# Designing a minibinder against a Sharpea EAL domain-containing protein

The target is an EAL domain-containing protein from Sharpea, and the sequence used may be just one domain of it.

Target sequence: MISSGEFTSILEKRGKIRKLDGYVFEEVCKMEMKLLEEGHALPISVNLSCVSVYDDNVADAYDDMAMKCGNIIKYLPIEITENAAVSDMKIHKLAQKLTKYGFVLHMDDFGAVFLLLRH

The site combines a helical stretch from Lys16 to Glu38, a loop from His40 to Ser45, and nearby strands bearing Asn47, Glu79 and Thr81. The binder, 67 residues long, meets it with its second and third helices.

Starting binder: MSKVIDLINKLGKVIETFKSKEVQERFYSFLRRMMESFQKNGASQETLEVWLKYFIKIAEIAKEEFN

Modelled complex:
């Protein structure tokens, strides 16, 4: 039986991972813009937590980042991780939106790829 | 090449201070992707050193905020 303390700890860890992924994305974006001018840009994928797709604000935040990242988008492939079975509708919409802005999406397991290809 | 090795060791020390193995694995996976991209794109050693130094700072700040 999961105690209330164990349940709270699980939710806190998932929230910290989302914040960490967002922090790393933002810092890598800043660095890519700076290093492109210096000739040191390097395409390195950054994580997108699948849990984040259930937060309505995530799509808006990524739209804002895409507009800020314009000329460096190709240096920021987005890695879809954690193989969470999210709603086909939400992950599909997010993936289409990110692809429309020019982001390249990488999958790190077949589960997420099969969900996207099903539709 | 000892400078790159020293930077990788320093980054590893910072990563190992995280309580969560999932967080450690995310940083090690990022380091792996960085090294793979460095090799694939034929990037200079200077580029790798710049990225390693910056990533160490990212990890140090993340330790203070997310640990």
């Amino acid at each position: 039986m999961i105690s209330s303390g164990e349940f709270t700890s699980i939710l806190e860890k998932r929230g910290k991972i989302r914040k960490l992924d967002g922090y790393v994305f933002e810092e890598v974006c800043k660095m890519e813009m700076k290093l492109l001018e210096e000739g040191h840009a390097l395409p390195i994928s950054v994580n997108l937590s699948c849990v984040s797709v259930y937060d309505d604000n995530v799509a808006d935040a990524y739209d804002d980042m895409a507009m800020k990242c314009g000329n460096i988008i190709k240096y920021l492939p987005i890695e879809i991780t954690e193989n969470a079975a999210v709603s086909d509708m939400k992950i599909h919409k997010l993936a289409q939106k990110l692809t429309k802005y020019g982001f390249v999406l990488h999958m790190d397991d077949f589960g997420a790829v099969f969900l996207l290809l099903r539709h | 090449m000892s400078k790159v090795i020293d930077l990788i060791n320093k980054l590893g020390k910072v990563i190992e201070t995280f309580k969560s193995k999932e967080v450690q694995e995310r940083f090690y996976s990022f380091l792996r992707r960085m090294m793979e991209s460095f090799q694939k794109n034929g990037a200079s050693q200077e580029t790798l050193e710049v990225w390693l130094k910056y990533f160490i700072k990212i990890a140090e700040i993340a330790k203070e905020e997310f640990n």

All structures and outcomes here come from computation, with no experimental test. Each variant edits the current lead, initially the starting binder, and is compared with it.

## 1. What does proline do in the binder's loop?

With p.Ala43Pro, predicted binding stays about the same, and alanine is kept. Ala43 only grazes the target's Leu42, whereas proline rests against it. The binder's Phe38 and Asn41 also reach Leu42, but its Ser37 lets go, so the contacts seem mostly to be reshuffled.

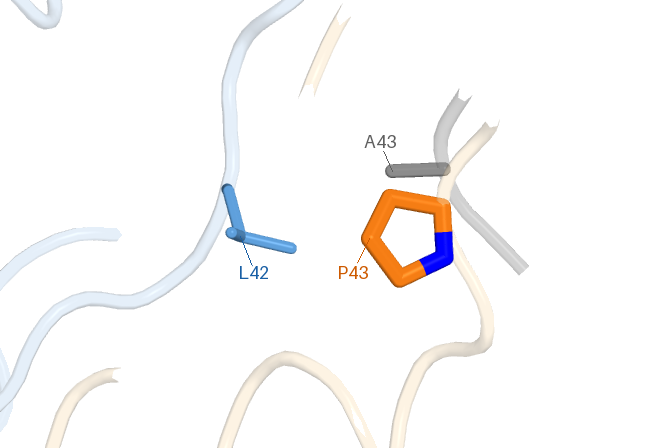
The p.Ala43Pro edit beside target Leu42, with the old side chain gray, the new one orange and target residues blue. Throughout, dashed lines are the polar contacts of just the one model drawn; the text counts only contacts that most of the models share.

## 2. How does tyrosine compare with phenylalanine at position 66?

The p.Phe66Tyr variant is neither a better nor a poorer predicted binder, so the current lead stands. Both rings, near the end of the third helix, lie against the target's Lys19, Leu20 and Tyr23. The added hydroxyl finds no partner.

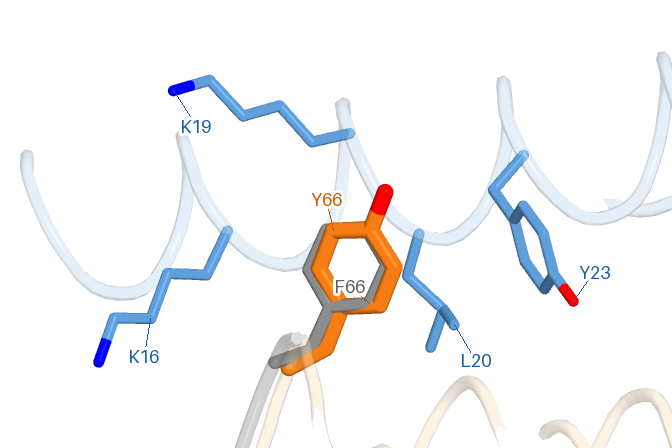
Position 66 with p.Phe66Tyr, near target Lys16, Lys19, Leu20 and Tyr23.

## 3. What happens when position 61 gains a charge?

The edit p.Ile61Lys gives a better predicted binder, which becomes the current lead. Isoleucine, on the third helix, touches only the target's Tyr23. Lysine keeps that contact and adds a salt bridge to the target's Glu27, probably because its long chain can lie along the ring while delivering a positive charge. A backbone hydrogen bond also appears between binder Ile58 and target Tyr23.

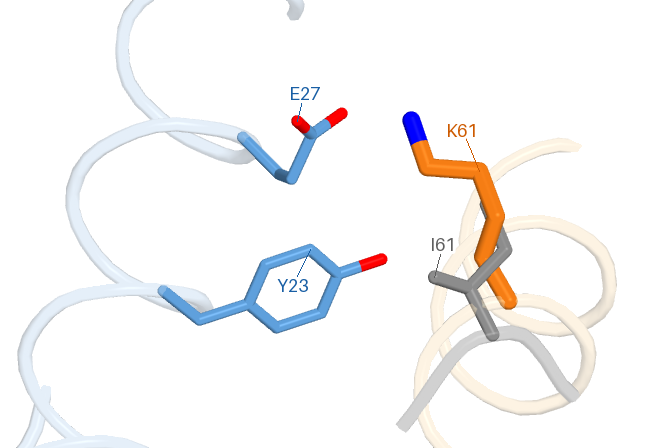
The p.Ile61Lys edit with target Tyr23 and Glu27.

## 4. And if position 66 gains one?

A poorer predicted binder results from p.Phe66Arg, and it is set aside. In the current lead, Phe66 nestles against the target's Lys16, Lys19, Leu20 and Tyr23, with a backbone hydrogen bond to Lys16. Arginine holds no lasting contact, plausibly because a positive charge suits neither the leucine nor the lysines.

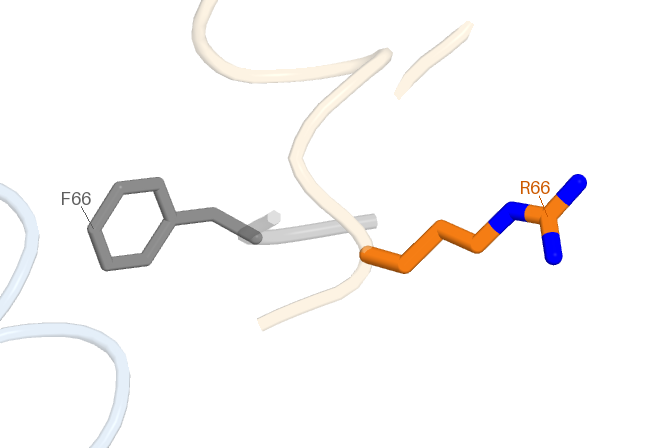
The p.Phe66Arg edit, with the old binder laid onto the new pose and no target residue near enough to draw.

## 5. Does it matter which basic residue sits at position 61?

Swapping in arginine, p.Lys61Arg, makes an equally good predicted binder, and lysine stays. Arginine preserves the salt bridge to the target's Glu27 while losing touch with Tyr23. That suggests the charge pair matters more here than the ring contact.

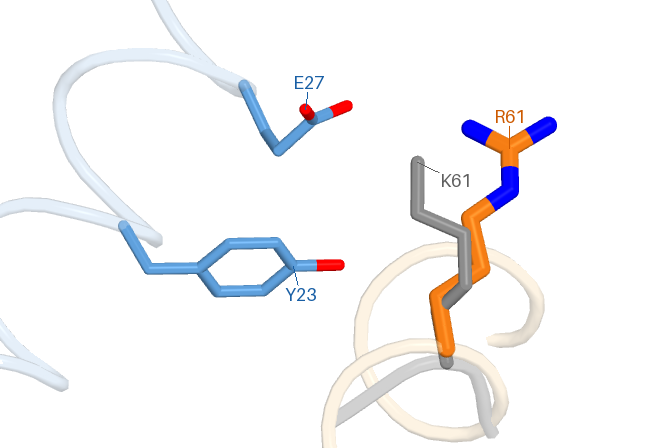
Target Tyr23 and Glu27 beside p.Lys61Arg.

## 6. What comes of shrinking side chains on both helices?

Together, p.Arg33Thr, p.Ile58Ala and p.Phe66Leu make a poorer predicted binder and are dropped. Threonine, on the second helix, still touches the target's Ser45 but lacks arginine's hydrogen bonds to Ser45 and Asn47. Ala58 and Leu66 both give up packing against the target's Tyr23, and Leu66 also loses Lys16. Any of these losses could contribute.

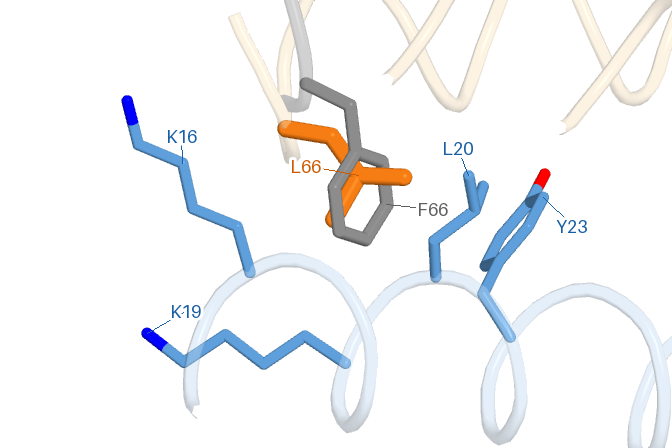
The p.Phe66Leu edit among target Lys16, Lys19, Leu20 and Tyr23.

## 7. How do nonpolar residues fare in place of charged ones?

The variant with p.Glu22Met, p.Arg26Leu and p.Lys61Leu is a poorer predicted binder, leaving the current lead in place. On the second helix, Met22 still touches the target's Ile17 and removes a like-charge pairing with Glu82. However, Leu26 forfeits arginine's salt bridges to the target's Asp21 and Glu82 and its hydrogen bond to Thr81, while Leu61 loses the bridge to Glu27. Leaving these acids unpaired is the likely cost.

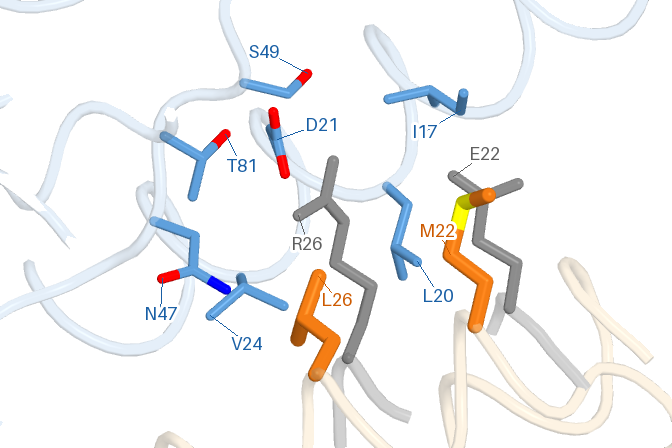
The edits p.Arg26Leu and p.Glu22Met near target Ile17, Leu20, Asp21 and Thr81.

## 8. What about histidine at position 66?

On its own, p.Phe66His yields a poorer predicted binder, so phenylalanine remains. Histidine still meets the target's Lys19 and Tyr23 but no longer Lys16 or Leu20. Since tyrosine is tolerated and arginine is not, this spot appears to prefer a larger, greasier ring.

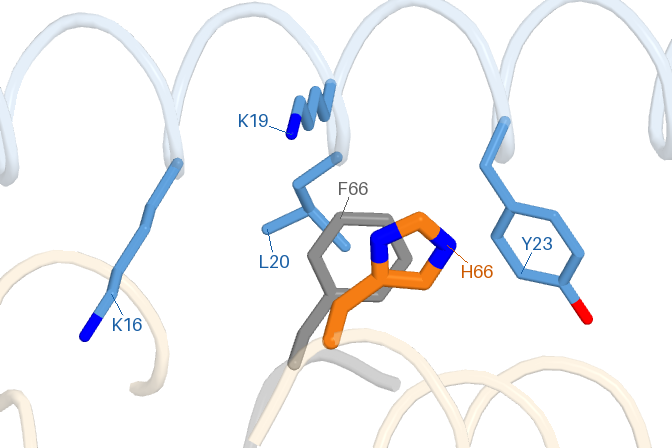
Target Lys16, Lys19, Leu20 and Tyr23 around p.Phe66His.

## 9. What follows from changes along the third helix?

Combining p.Trp51Phe, p.Ile58Arg and p.Phe66Val produces a far poorer predicted binder, which is discarded. Beforehand, Trp51 fills a largely nonpolar patch including the target's Met31, Leu35, Leu42 and Ile44, while Ile58 and Phe66 lean on its Tyr23. The variant cannot be placed reliably on the target, so there are no new contacts to show which edit matters.

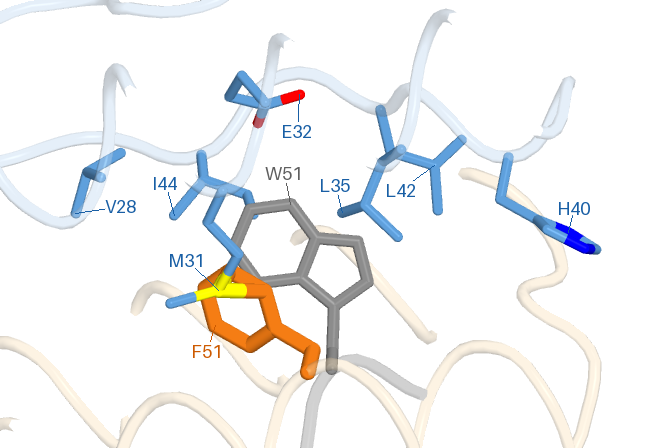
The p.Trp51Phe edit with target Val28, Met31, Leu35, His40, Leu42 and Ile44.

## 10. What does a short amide do at position 33?

With p.Arg33Asn, the design is a better predicted binder and takes over as the current lead. Arginine hydrogen-bonds to the target's Asn47 and to both the side chain and backbone of Ser45. Asparagine keeps only the backbone bond and the packing on Ser45, while binder Ser29 picks up Asn47. A compact amide may fit this spot with less loss of flexibility, though the contacts alone do not explain the gain.

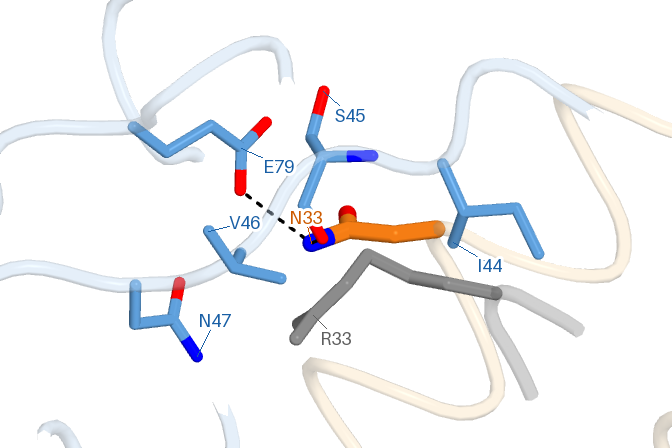
The p.Arg33Asn edit beside target Ile44, Ser45, Val46, Asn47 and Glu79.

## 11. What if positions 25, 29 and 51 change together?

The edits p.Glu25Arg, p.Ser29Leu and p.Trp51Asn give a better predicted binder, and all are carried forward. On the second helix, Arg25 just brushes the target's Glu82, where glutamate had no stable contact, and Leu29 gives up serine's hydrogen bond to Asn47. Asn51 sheds tryptophan's broad packing but keeps its hydrogen bond to the backbone of target His40.

Elsewhere, binder Arg32 forms a salt bridge with target Glu79, and binder Asn33 and Tyr54 hydrogen-bond to target Asn47 and Glu38, respectively. These links may outweigh the lost packing, but no single edit can be credited.

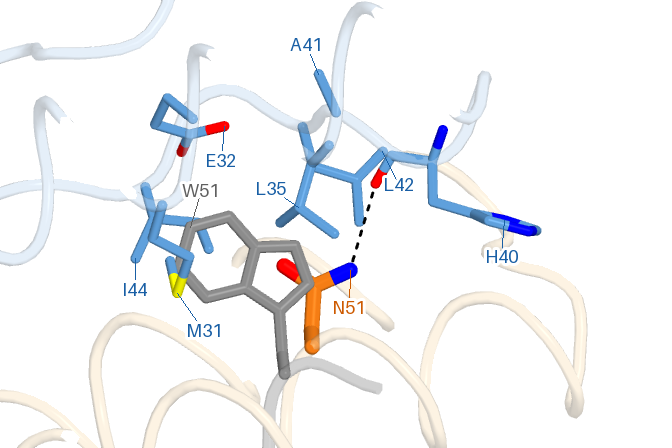
The p.Trp51Asn edit among target Met31, Leu35, His40, Leu42 and Ile44.

## 12. How does an acid behave at position 54?

Predicted binding is essentially unchanged by p.Tyr54Glu, which is not adopted. Both side chains extend from the third helix onto the target's Met31, Lys34 and Leu35. Glutamate trades the hydrogen bond to target Glu38 for a salt bridge to Lys34, apparently an even exchange.

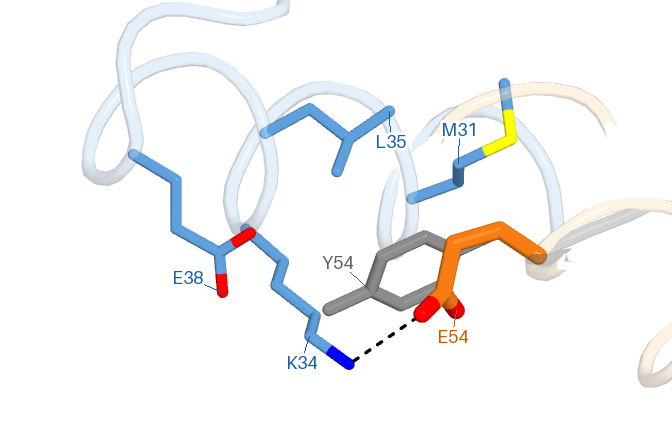
Target Met31, Lys34, Leu35 and Glu38 around p.Tyr54Glu.

## 13. What about trimming positions 23 and 50 with isoleucine at 51?

Made together, p.Val23Ala, p.Val50Ser and p.Asn51Ile give a poorer predicted binder, and the current lead holds. Ala23 and Ser50 hardly reach the target's Leu20 and Leu35, respectively, which the valines covered. Ile51 settles against the target's Met31, Leu35, Leu42 and Ile44 but cannot make the side-chain hydrogen bond to the His40 backbone. The added packing seemingly fails to cover these losses.

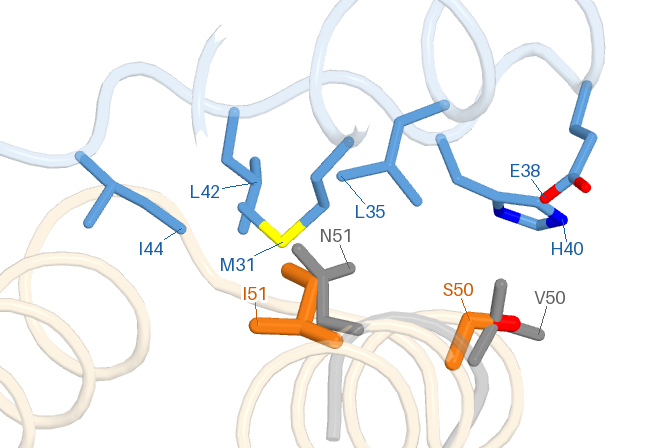
The edits p.Asn51Ile and p.Val50Ser near target Met31, Leu35, Glu38, His40, Leu42 and Ile44.

## 14. What does serine at position 50 do alone?

By itself, p.Val50Ser leaves a comparable predicted binder, and valine is retained. Serine keeps touching the target's His40 but releases Leu35, which binder Asn51 now meets. The previous variant's decline therefore probably involves Ala23 or Ile51.

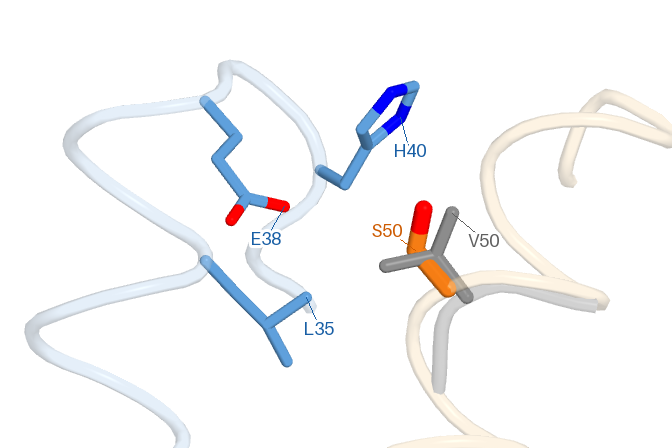
The p.Val50Ser edit with target Leu35, Glu38 and His40.

## 15. How do changes at positions 32, 37 and 61 play out?

A far poorer predicted binder comes from p.Arg32Lys, p.Ser37Tyr and p.Lys61Leu, so none is kept. Lys32 and Leu61 lose the salt bridges to the target's Glu79 and Glu27, respectively. Bulky Tyr37, on the second helix, leans on the target's Leu42 and Pro43 in place of serine's hydrogen bond to the Pro43 backbone. Binder Asn33 loses its hydrogen bonds too, so the drop may reflect many polar links failing at once.

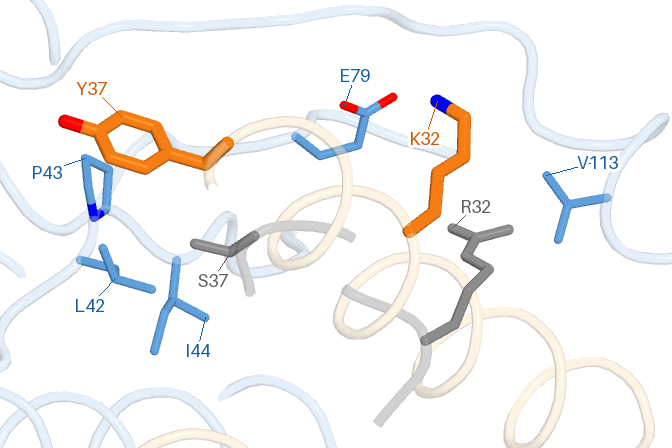
The edits p.Ser37Tyr and p.Arg32Lys near target Leu42, Pro43, Ile44 and Glu79.

## 16. What do smaller residues at positions 22, 30 and 50 bring?

With p.Glu22Asp, p.Phe30Leu and p.Val50Ser, the predicted binder is about as good as the current lead, which stays. Asp22 exchanges contact with the target's Ile17 and a like-charge pairing with Glu82 for a salt bridge to Lys13. Leu30 keeps the target's Val28 but loses Ile44 and Val46, and Ser50 again releases Leu35. Improved charge pairing may offset the thinner packing.

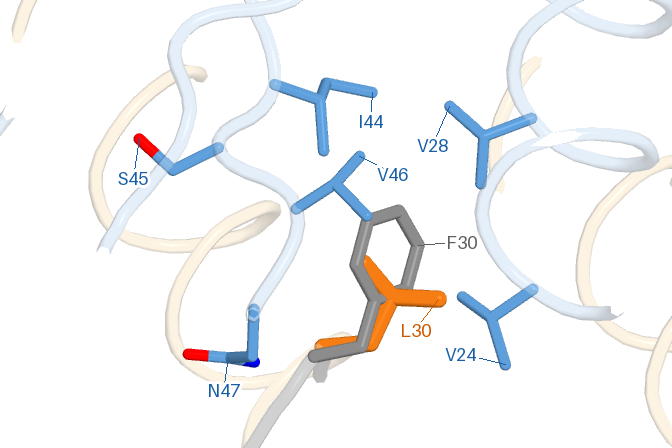
The p.Phe30Leu edit among target Val24, Val28, Ile44 and Val46.

## Which design comes out on top?

Variant 11 is the best overall, carrying p.Glu25Arg, p.Ser29Leu, p.Arg33Asn, p.Trp51Asn and p.Ile61Lys. It is a far better predicted binder than the start, and its interface is modelled with confidence.

Final binder: MSKVIDLINKLGKVIETFKSKEVQRRFYLFLRNMMESFQKNGASQETLEVNLKYFIKIAEKAKEEFN

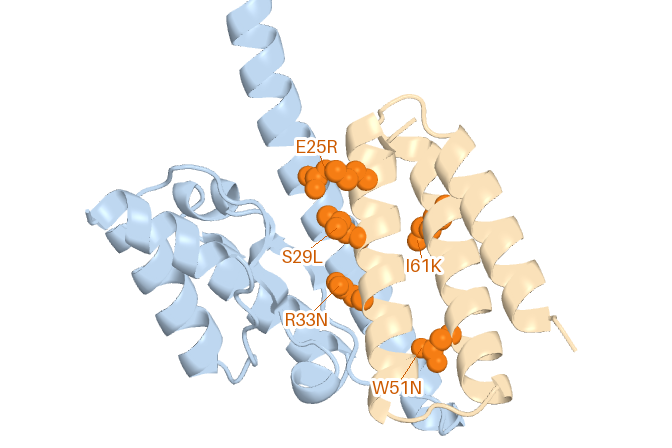
The final complex, with the target pale blue, the binder pale orange and side chains that differ from the start as orange spheres.

## What does this target want from a binder?

The predictions favor polar links around a nonpolar center. The clearest preferences, from single edits, are lysine or arginine at binder position 61 facing target Glu27, asparagine at 33 beside target Ser45, and phenylalanine or tyrosine at 66 against target Leu20 and Tyr23.

Combined edits suggest keeping binder Arg26 and Arg32 opposite the target's Asp21 and Glu79, and hydrogen-bond donors at 37 and 51 for the backbone of its Pro43 and His40. Binder Phe27, Phe30, Met34 and Ile58 supply nonpolar packing, while positions 50 and 54 tolerate serine and glutamate, respectively.

The predictions argue against arginine or histidine at 66 and, less directly, against trading salt bridges or backbone hydrogen bonds for extra nonpolar bulk.